A minibinder against a DUF1330 domain-containing protein

The starting design was a helical minibinder of 64 residues, modelled against a DUF1330 domain-containing protein from Alphaproteobacteria.

Target sequence: MPTYIVGDIHISDPASYQAHLPRALATIARFGGRVVAGGGKIDLLEGDPMPERVFIIEFPTADAARRWYQSDDYQEALKTRLSASHGRVFLIEGNEISGAVPVAGLDAGKH

Starting design: SNLEWDILMILIRALRAGSMELAVKSFEKWLKKQKPKDRKRLRKMFKKHFKIMFAEEIKRRRAQ

A model of the two together, with the target as the first chain:
Amino acid sequence: MPTYIVGDIHISDPASYQAHLPRALATIARFGGRVVAGGGKIDLLEGDPMPERVFIIEFPTADAARRWYQSDDYQEALKTRLSASHGRVFLIEGNEISGAVPVAGLDAGKH
Amino acid sequence: SNLEWDILMILIRALRAGSMELAVKSFEKWLKKQKPKDRKRLRKMFKKHFKIMFAEEIKRRRAQ
Repeated sequence: MPTYIVGDIHISDPASYQAHLPRALATIARFGGRVVAGGGKIDLLEGDPMPERVFIIEFPTADAARRWYQSDDYQEALKTRLSASHGRVFLIEGNEISGAVPVAGLDAGKH
Repeated sequence: SNLEWDILMILIRALRAGSMELAVKSFEKWLKKQKPKDRKRLRKMFKKHFKIMFAEEIKRRRAQ
């Protein structure tokens, strides 16, 4: 079941924030994560306030996401991010669409 | 900057694939689309981030 790390943060020190990214991104890759969104344009469709920085990282499982977050290597990079930003980062488990109709001659249940 | 972010996205995709060669090939292809005046700076930035992001792969190859 895919799992998503979602961040909604405000950057107080842009130089330090940029400096932590290579280390953080390397740890994401090591635990099988991929960046789904980050740094792109945000269009606020409803509500307030306008988000400043949003990122979405997909991991193959909740265990992989938790092991990544708790890893020594990520926690070291996290120190820099926390000194350079504030906000919220949370984990949300994705939905599996059950009952997808198999097409004849295809391997149902493989994604 | 957006250019630095593009370099980081090239690197993370290559790292997930476990391929230093993909990182270099993808970067060089992307670099050809950039302004000539920026290319020296962008190569320096790529090399810096590559060294950080592929540190464990570099270490592993040296241990062989």

The binder lay with its first and third helices against a target helix and the adjoining loops and strand. From its first helix, W5, L8, M9, I12 and L15 covered a nonpolar patch formed by the target's L21, P22, L25, A26, I28, A29 and V35. From its third, H49, I52 and M53 gathered around the target's P22. Hydrogen bonds joined binder E4 to target Q18, binder W5 to the backbone of target G38, and binder R16 to the backbone of target G32 and G33.

All structures and binding outcomes here were computed rather than measured. Each design was built on the current lead, initially the starting design, and compared with it. Swapped positions always belong to the binder.

1. The swaps were S to D at position 1, L to A at 8 and L to R at 15. S1 had grazed the target's Q18, L8 had rested on its L21, P22 and L25, and L15 on its A26 and A29. The predicted effect was strongly unfavorable for binding. No reliable pose emerged. Shrinking one leucine and charging another probably weakened the nonpolar face.

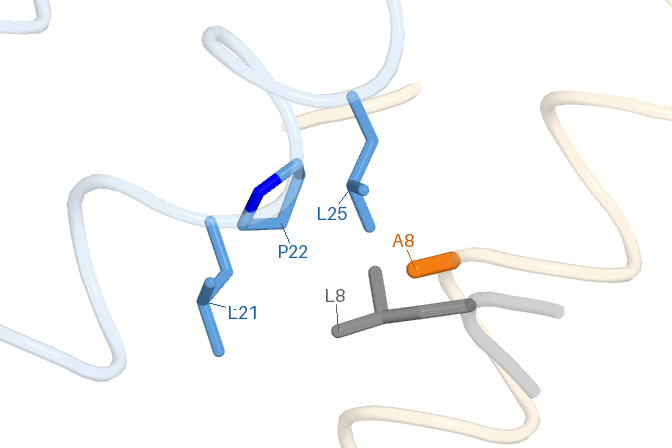
L to A at position 8 beside target L21, P22 and L25, with the old side chain gray, the new one orange and target residues blue. Dashes in these pictures mark polar contacts in a single prediction; only those that persist from model to model count as bonds in the text.

2. This design changed R to M at position 16, M to F at 53 and R to A at 61. R16 had bonded to the target's G32 and G33 backbone, M53 had covered its P22, L25 and A26, and R61 had no lasting contact. The predicted outcome for target engagement was a large loss. The binder's placement was uncertain. Methionine lacks arginine's hydrogen-bond donors, and a rigid ring may fit poorly where a flexible chain lay.

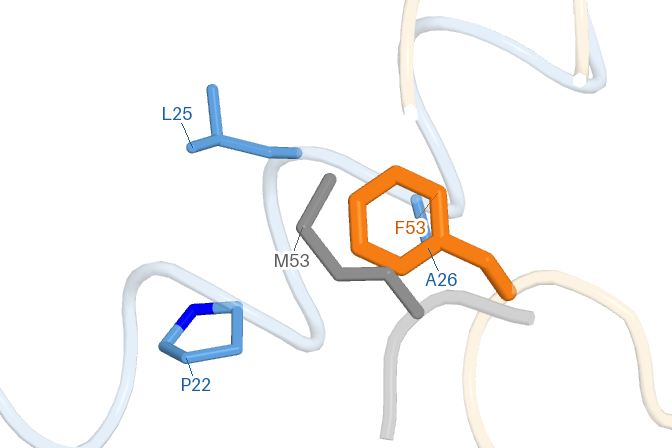
M to F at position 53, with target P22, L25 and A26.

3. Here L became V at position 8, M became R at 53 and E became I at 56. L8 and M53 had shared the target's P22 and L25, while E56 skimmed its R30. Binding-wise, the variant was predicted to be severely impaired. It found no dependable pose, perhaps because valine reached less far and arginine put charge on a nonpolar surface.

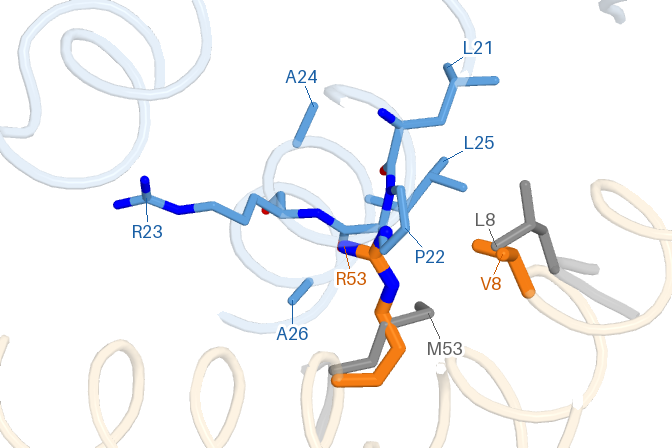
M to R at position 53 and L to V at 8, overlaid on the earlier pose near target L21, P22, L25 and A26.

4. The swaps were R to Q at position 16 and A to K at 17. R16 had lain against the target's R34 while bonding to its G32 and G33, and A17 had no regular partner. The computed effect was unfavorable for binding. Q16 met target A29 and kept the G33 bond, but lost G32 and R34. K17 found no partner, and binder I52 left target R23. Glutamine's shorter reach may explain part of the loss.

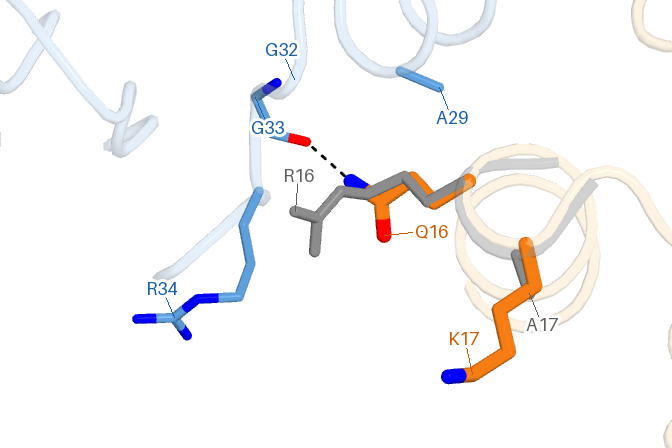
R to Q at position 16 and A to K at 17, with target A29, G32, G33 and R34.

5. This design changed R to E at position 13, K to R at 25 and A to S at 55, none of which had steadily touched the target. The predicted outcome for engagement was an improvement, and the design became the current lead. E13 brushed the target's R34, the other two remained out of contact, and binder R16 lost its bond to target G32. An acid may suit the neighborhood of R34, but the contacts explained little and no swap was tested alone.

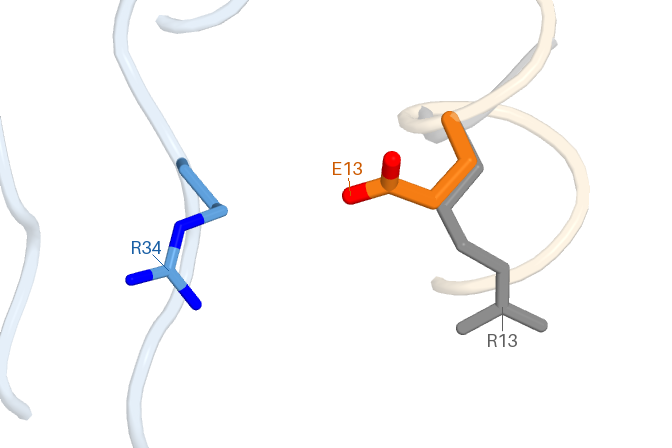
R to E at position 13, with target R34.

6. Next, E became P at position 13, L became F at 15 and I became L at 52. E13 had been just within reach of the target's R34, L15 had covered its A26 and A29, and I52 its P22 and R23. Modelled binding was greatly impaired, with no trustworthy pose. Proline, lacking a backbone NH, may have disturbed the first helix, although both other swaps also reshaped contact residues.

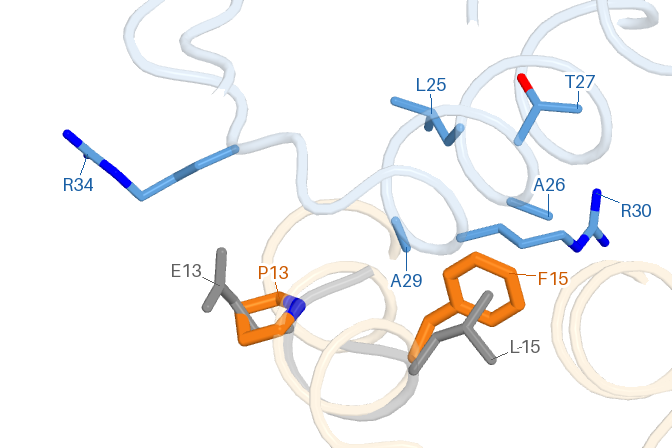
L to F at position 15 and E to P at 13, overlaid on the earlier pose near target A26, A29 and R34.

7. The swaps were E to Y at position 4, W to Y at 5 and L to I at 15. E4 had bonded to the target's Q18, W5 had lain on its L21 and G38, and L15 on its A26 and A29. The predicted effect was highly unfavorable for binding. No position on the target was well supported. Tyrosine and isoleucine resemble the residues they replaced at 5 and 15, so exact shape may matter there.

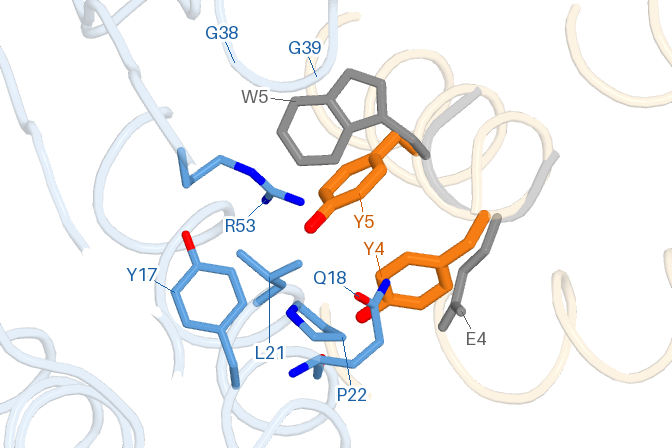
W to Y at position 5 and E to Y at 4, overlaid on the earlier pose near target Q18, L21 and G38.

8. This design changed W to V at position 5 and I to E at 52. W5 had spanned the target's L21 and G38, and I52 its P22 and R23. The computed outcome for engagement was a heavy loss, and the pose was unresolved. Valine offers far less surface than tryptophan, and glutamate probably covered the target's proline poorly despite the arginine nearby.

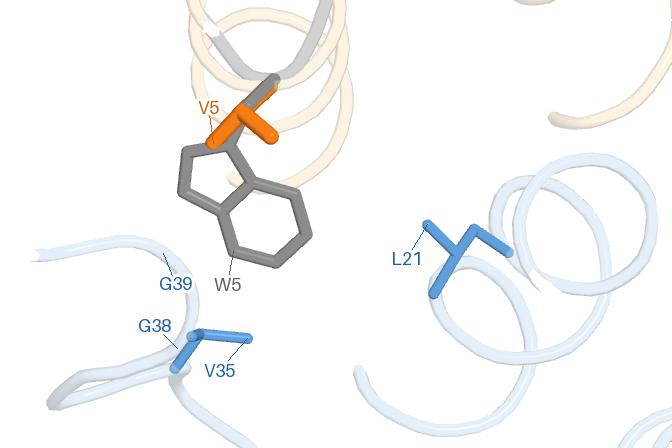
W to V at position 5, overlaid on the earlier pose near target L21, V35, G38 and G39.

9. Here M became I at position 53 and E became Y at 56. M53 had contacted the target's P22, L25 and A26, and E56 had barely reached its R30. Binding-wise, the variant was predicted to be much impaired. I53 kept P22 and A26 and bonded through its backbone to R30, but lost L25. Y56 lay on R30 and hydrogen-bonded to target D73, while binder I12 lost target I28. New peripheral bonds apparently could not offset thinner central packing.

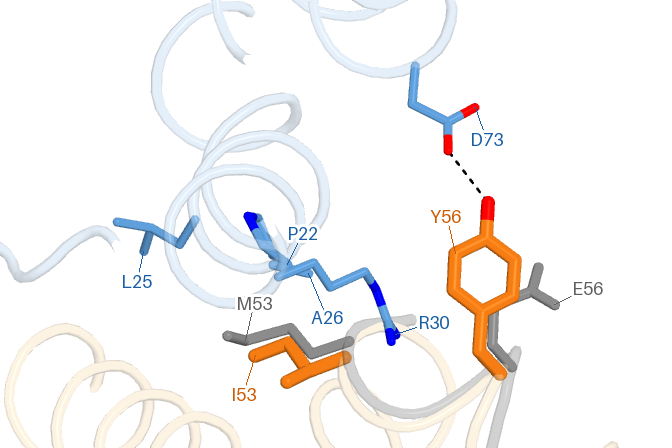
M to I at position 53 and E to Y at 56, with target P22, L25, A26, R30 and D73.

10. The swaps were W to H at position 5 and M to K at 53. W5 had covered the target's L21 and G38, and M53 its P22, L25 and A26. The modelled effect was very unfavorable for binding. No convincing complex formed. Histidine is smaller and more polar than tryptophan, and lysine's charged tip probably suited this patch poorly.

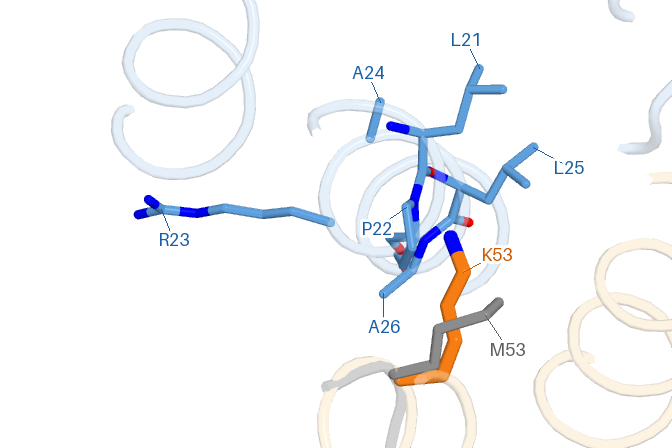
M to K at position 53, overlaid on the earlier pose near target P22, L25 and A26.

11. This design changed L to K at position 15, R to Q at 16 and M to F at 53. L15 and M53 had flanked the target's A26, while R16 touched its A29 and R34 and bonded to its G33. The predicted outcome for engagement was a large loss, without a credible pose. The drop exceeded that of design 4, which also carried Q16, suggesting added harm from K15, F53 or both.

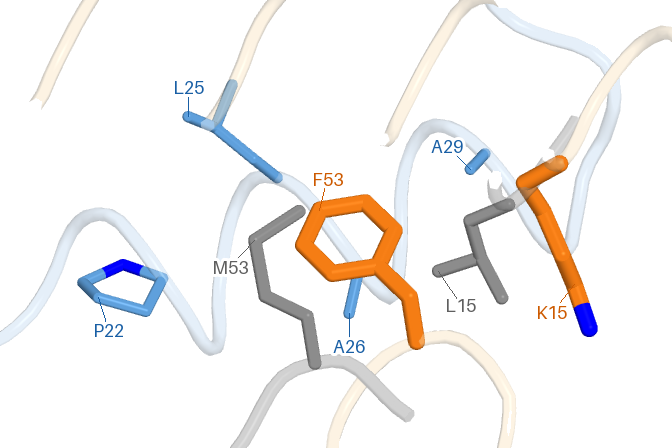
M to F at position 53 and L to K at 15, with target P22, L25, A26 and A29.

12. Next, L became K at position 15, M became E at 53 and E became R at 56. L15 and M53 had both rested on the target's A26, with E56 at the fringe of its R30. Computed binding was badly impaired, and the placement was unreliable. Two charges now stood in for nonpolar contacts, and R56 may have repelled R30.

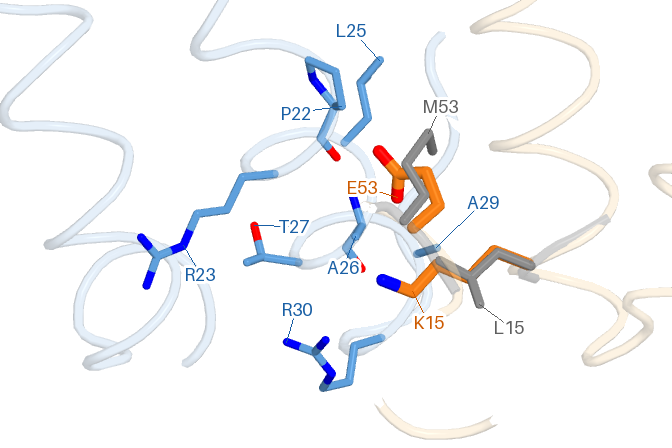
M to E at position 53 and L to K at 15, overlaid on the earlier pose near target P22, A26, A29 and R30.

13. The swaps were I to P at position 12, L to M at 15 and E to H at 56. I12 had sat on the target's L25 and I28, L15 on its A26 and A29, and E56 had grazed its R30. The predicted effect was strongly unfavorable for binding. No firm pose resulted. A proline in the middle of the contact helix was a likely cause, leaving the other swaps hard to judge.

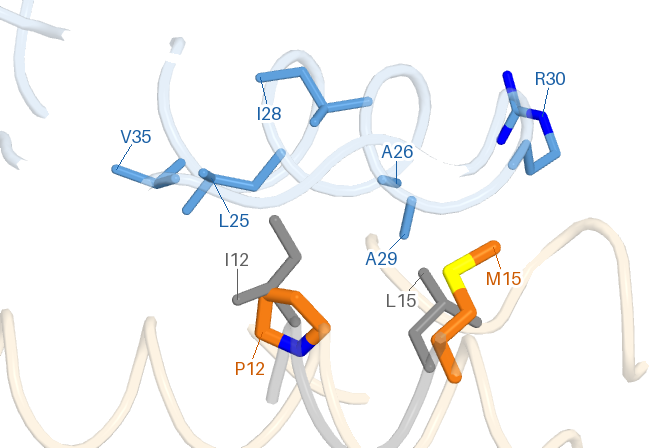
L to M at position 15 and I to P at 12, with target L25, A26, I28 and A29.

14. This design changed L to V at position 8 and E to T at 56. L8 had nestled among the target's L21, P22 and L25, and E56 had lightly touched its R30. The modelled outcome for engagement was a steep loss, with the pose in doubt. Valine may have left a gap, and both new residues are branched near the backbone, which helices tend to disfavor.

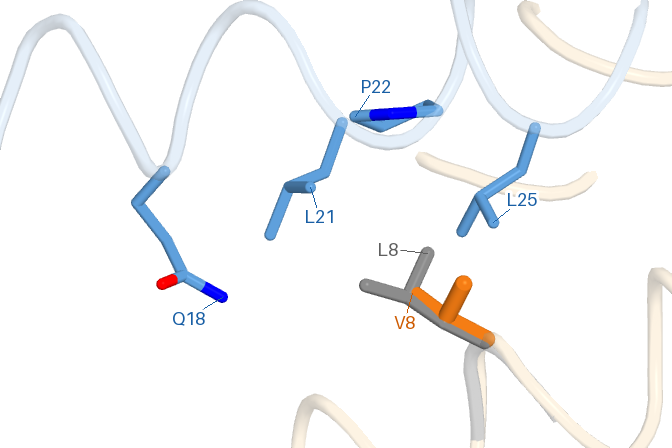
L to V at position 8, overlaid on the earlier pose near target L21, P22 and L25.

15. Here H became N at position 49 and R became A at 61. H49 had leaned on the target's P22, and R61 had no steady partner. Binding-wise, the variant was predicted to be improved, and it became the current lead. N49 only grazed P22, A61 stayed clear, and binder E4 lost its bond to target Q18. These contacts did not explain the gain. Removing a positive charge may have helped near the target's arginines.

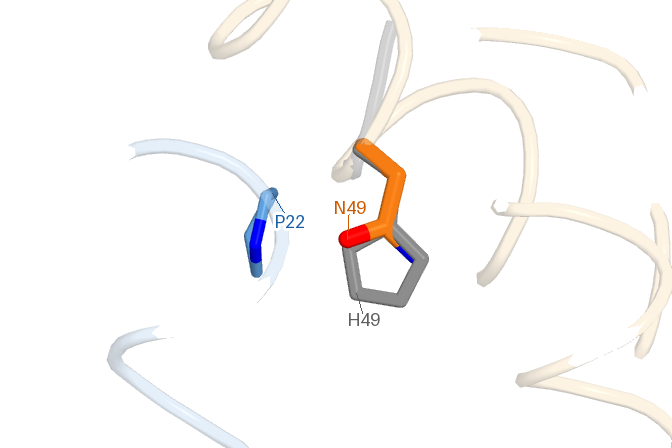
H to N at position 49, with target P22.

16. The swaps were E to Q at position 4, N to D at 49 and I to V at 52. E4 had skimmed the target's Q18 and N49 its P22, while I52 covered its P22 and R23. The computed effect was unfavorable for binding. All three kept their partners, so the cause was unclear. Valine's smaller surface or a charge beside P22 may have contributed.

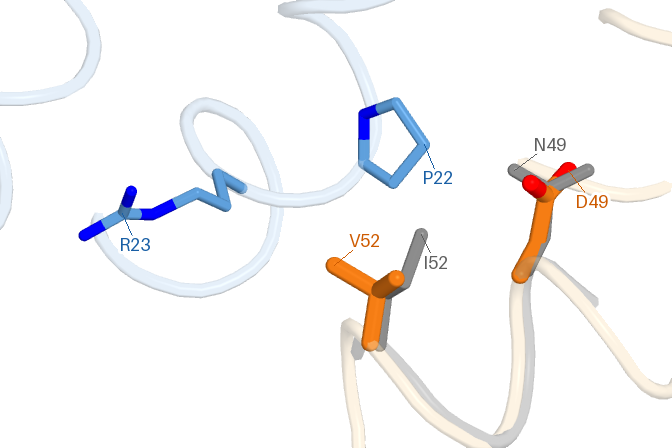
I to V at position 52 and N to D at 49, with target P22 and R23.

17. This design changed E to F at position 4, M to F at 9 and L to P at 15. E4 had brushed the target's Q18, M9 had bridged its L25 and V35, and L15 its A26 and A29. The predicted outcome for engagement was a major loss. No reliable arrangement appeared. Proline probably distorted the helix, and F9 may have crowded the interface.

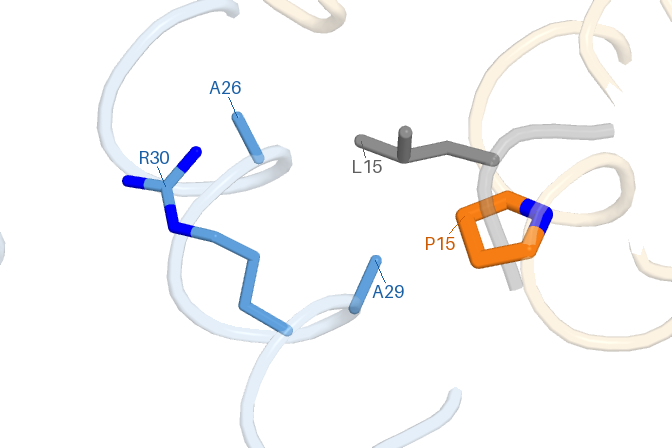
L to P at position 15, with target A26, A29 and R30.

18. Next, M became W at position 9 and M became D at 53. M9 had touched the target's L25 and V35, while M53 covered its P22, L25 and A26 and made a backbone bond to its R30. Modelled binding was severely impaired, with no settled pose. Tryptophan may have been too bulky, and aspartate too short and charged, to fit around L25.

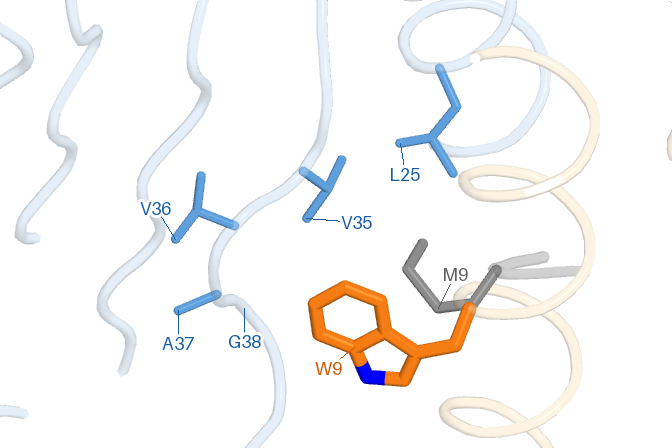
M to W at position 9, overlaid on the earlier pose near target L25, V35 and G38.

19. The swaps were L to Y at position 8, R to H at 16 and M to I at 53. L8 and M53 had both met the target's P22 and L25, and R16 had bonded to its G33. The predicted effect was highly unfavorable for binding, and the pose could not be trusted. Tyrosine may have overfilled a leucine-sized space, histidine lacks arginine's reach, and I53 had already accompanied a large loss in design 9.

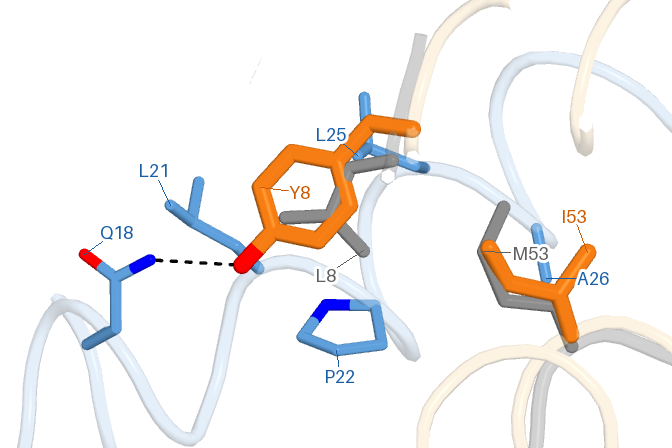
L to Y at position 8 and M to I at 53, with target L21, P22, L25 and A26.

The best overall was design 15, predicted to bind far better than the start. It carried R to E at position 13, K to R at 25, A to S at 55, H to N at 49 and R to A at 61.

Final design: SNLEWDILMILIEALRAGSMELAVRSFEKWLKKQKPKDRKRLRKMFKKNFKIMFSEEIKRARAQ

Its confidently modelled interface kept the original nonpolar core. At the rim, binder E56 lay against the target's R30, and binder E57 formed a salt bridge with it.

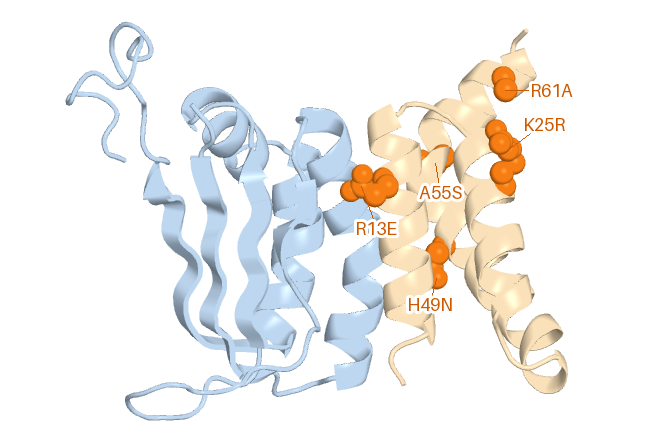
The final complex, with the target pale blue, the binder pale orange and side chains differing from the start as orange spheres.

The predictions favored a closely fitted nonpolar face over the target helix. On the binder, that meant a broad tryptophan at 5 against target L21 and G38, leucines at 8 and 15, isoleucines at 12 and 52, and flexible methionines at 9 and 53 beside target L25. They also favored a long hydrogen-bond donor, arginine, at 16 for the target's G33 backbone, and were compatible with glutamates at 13, 56 and 57 near the target's R34 and R30.

They disfavored designs with proline in the first helix, charge on the nonpolar face, or core side chains that were larger, smaller or differently branched. Since swaps always came in groups, these preferences remain inferences. Both predicted gains came from leaving the core intact and changing residues at or beyond its edge.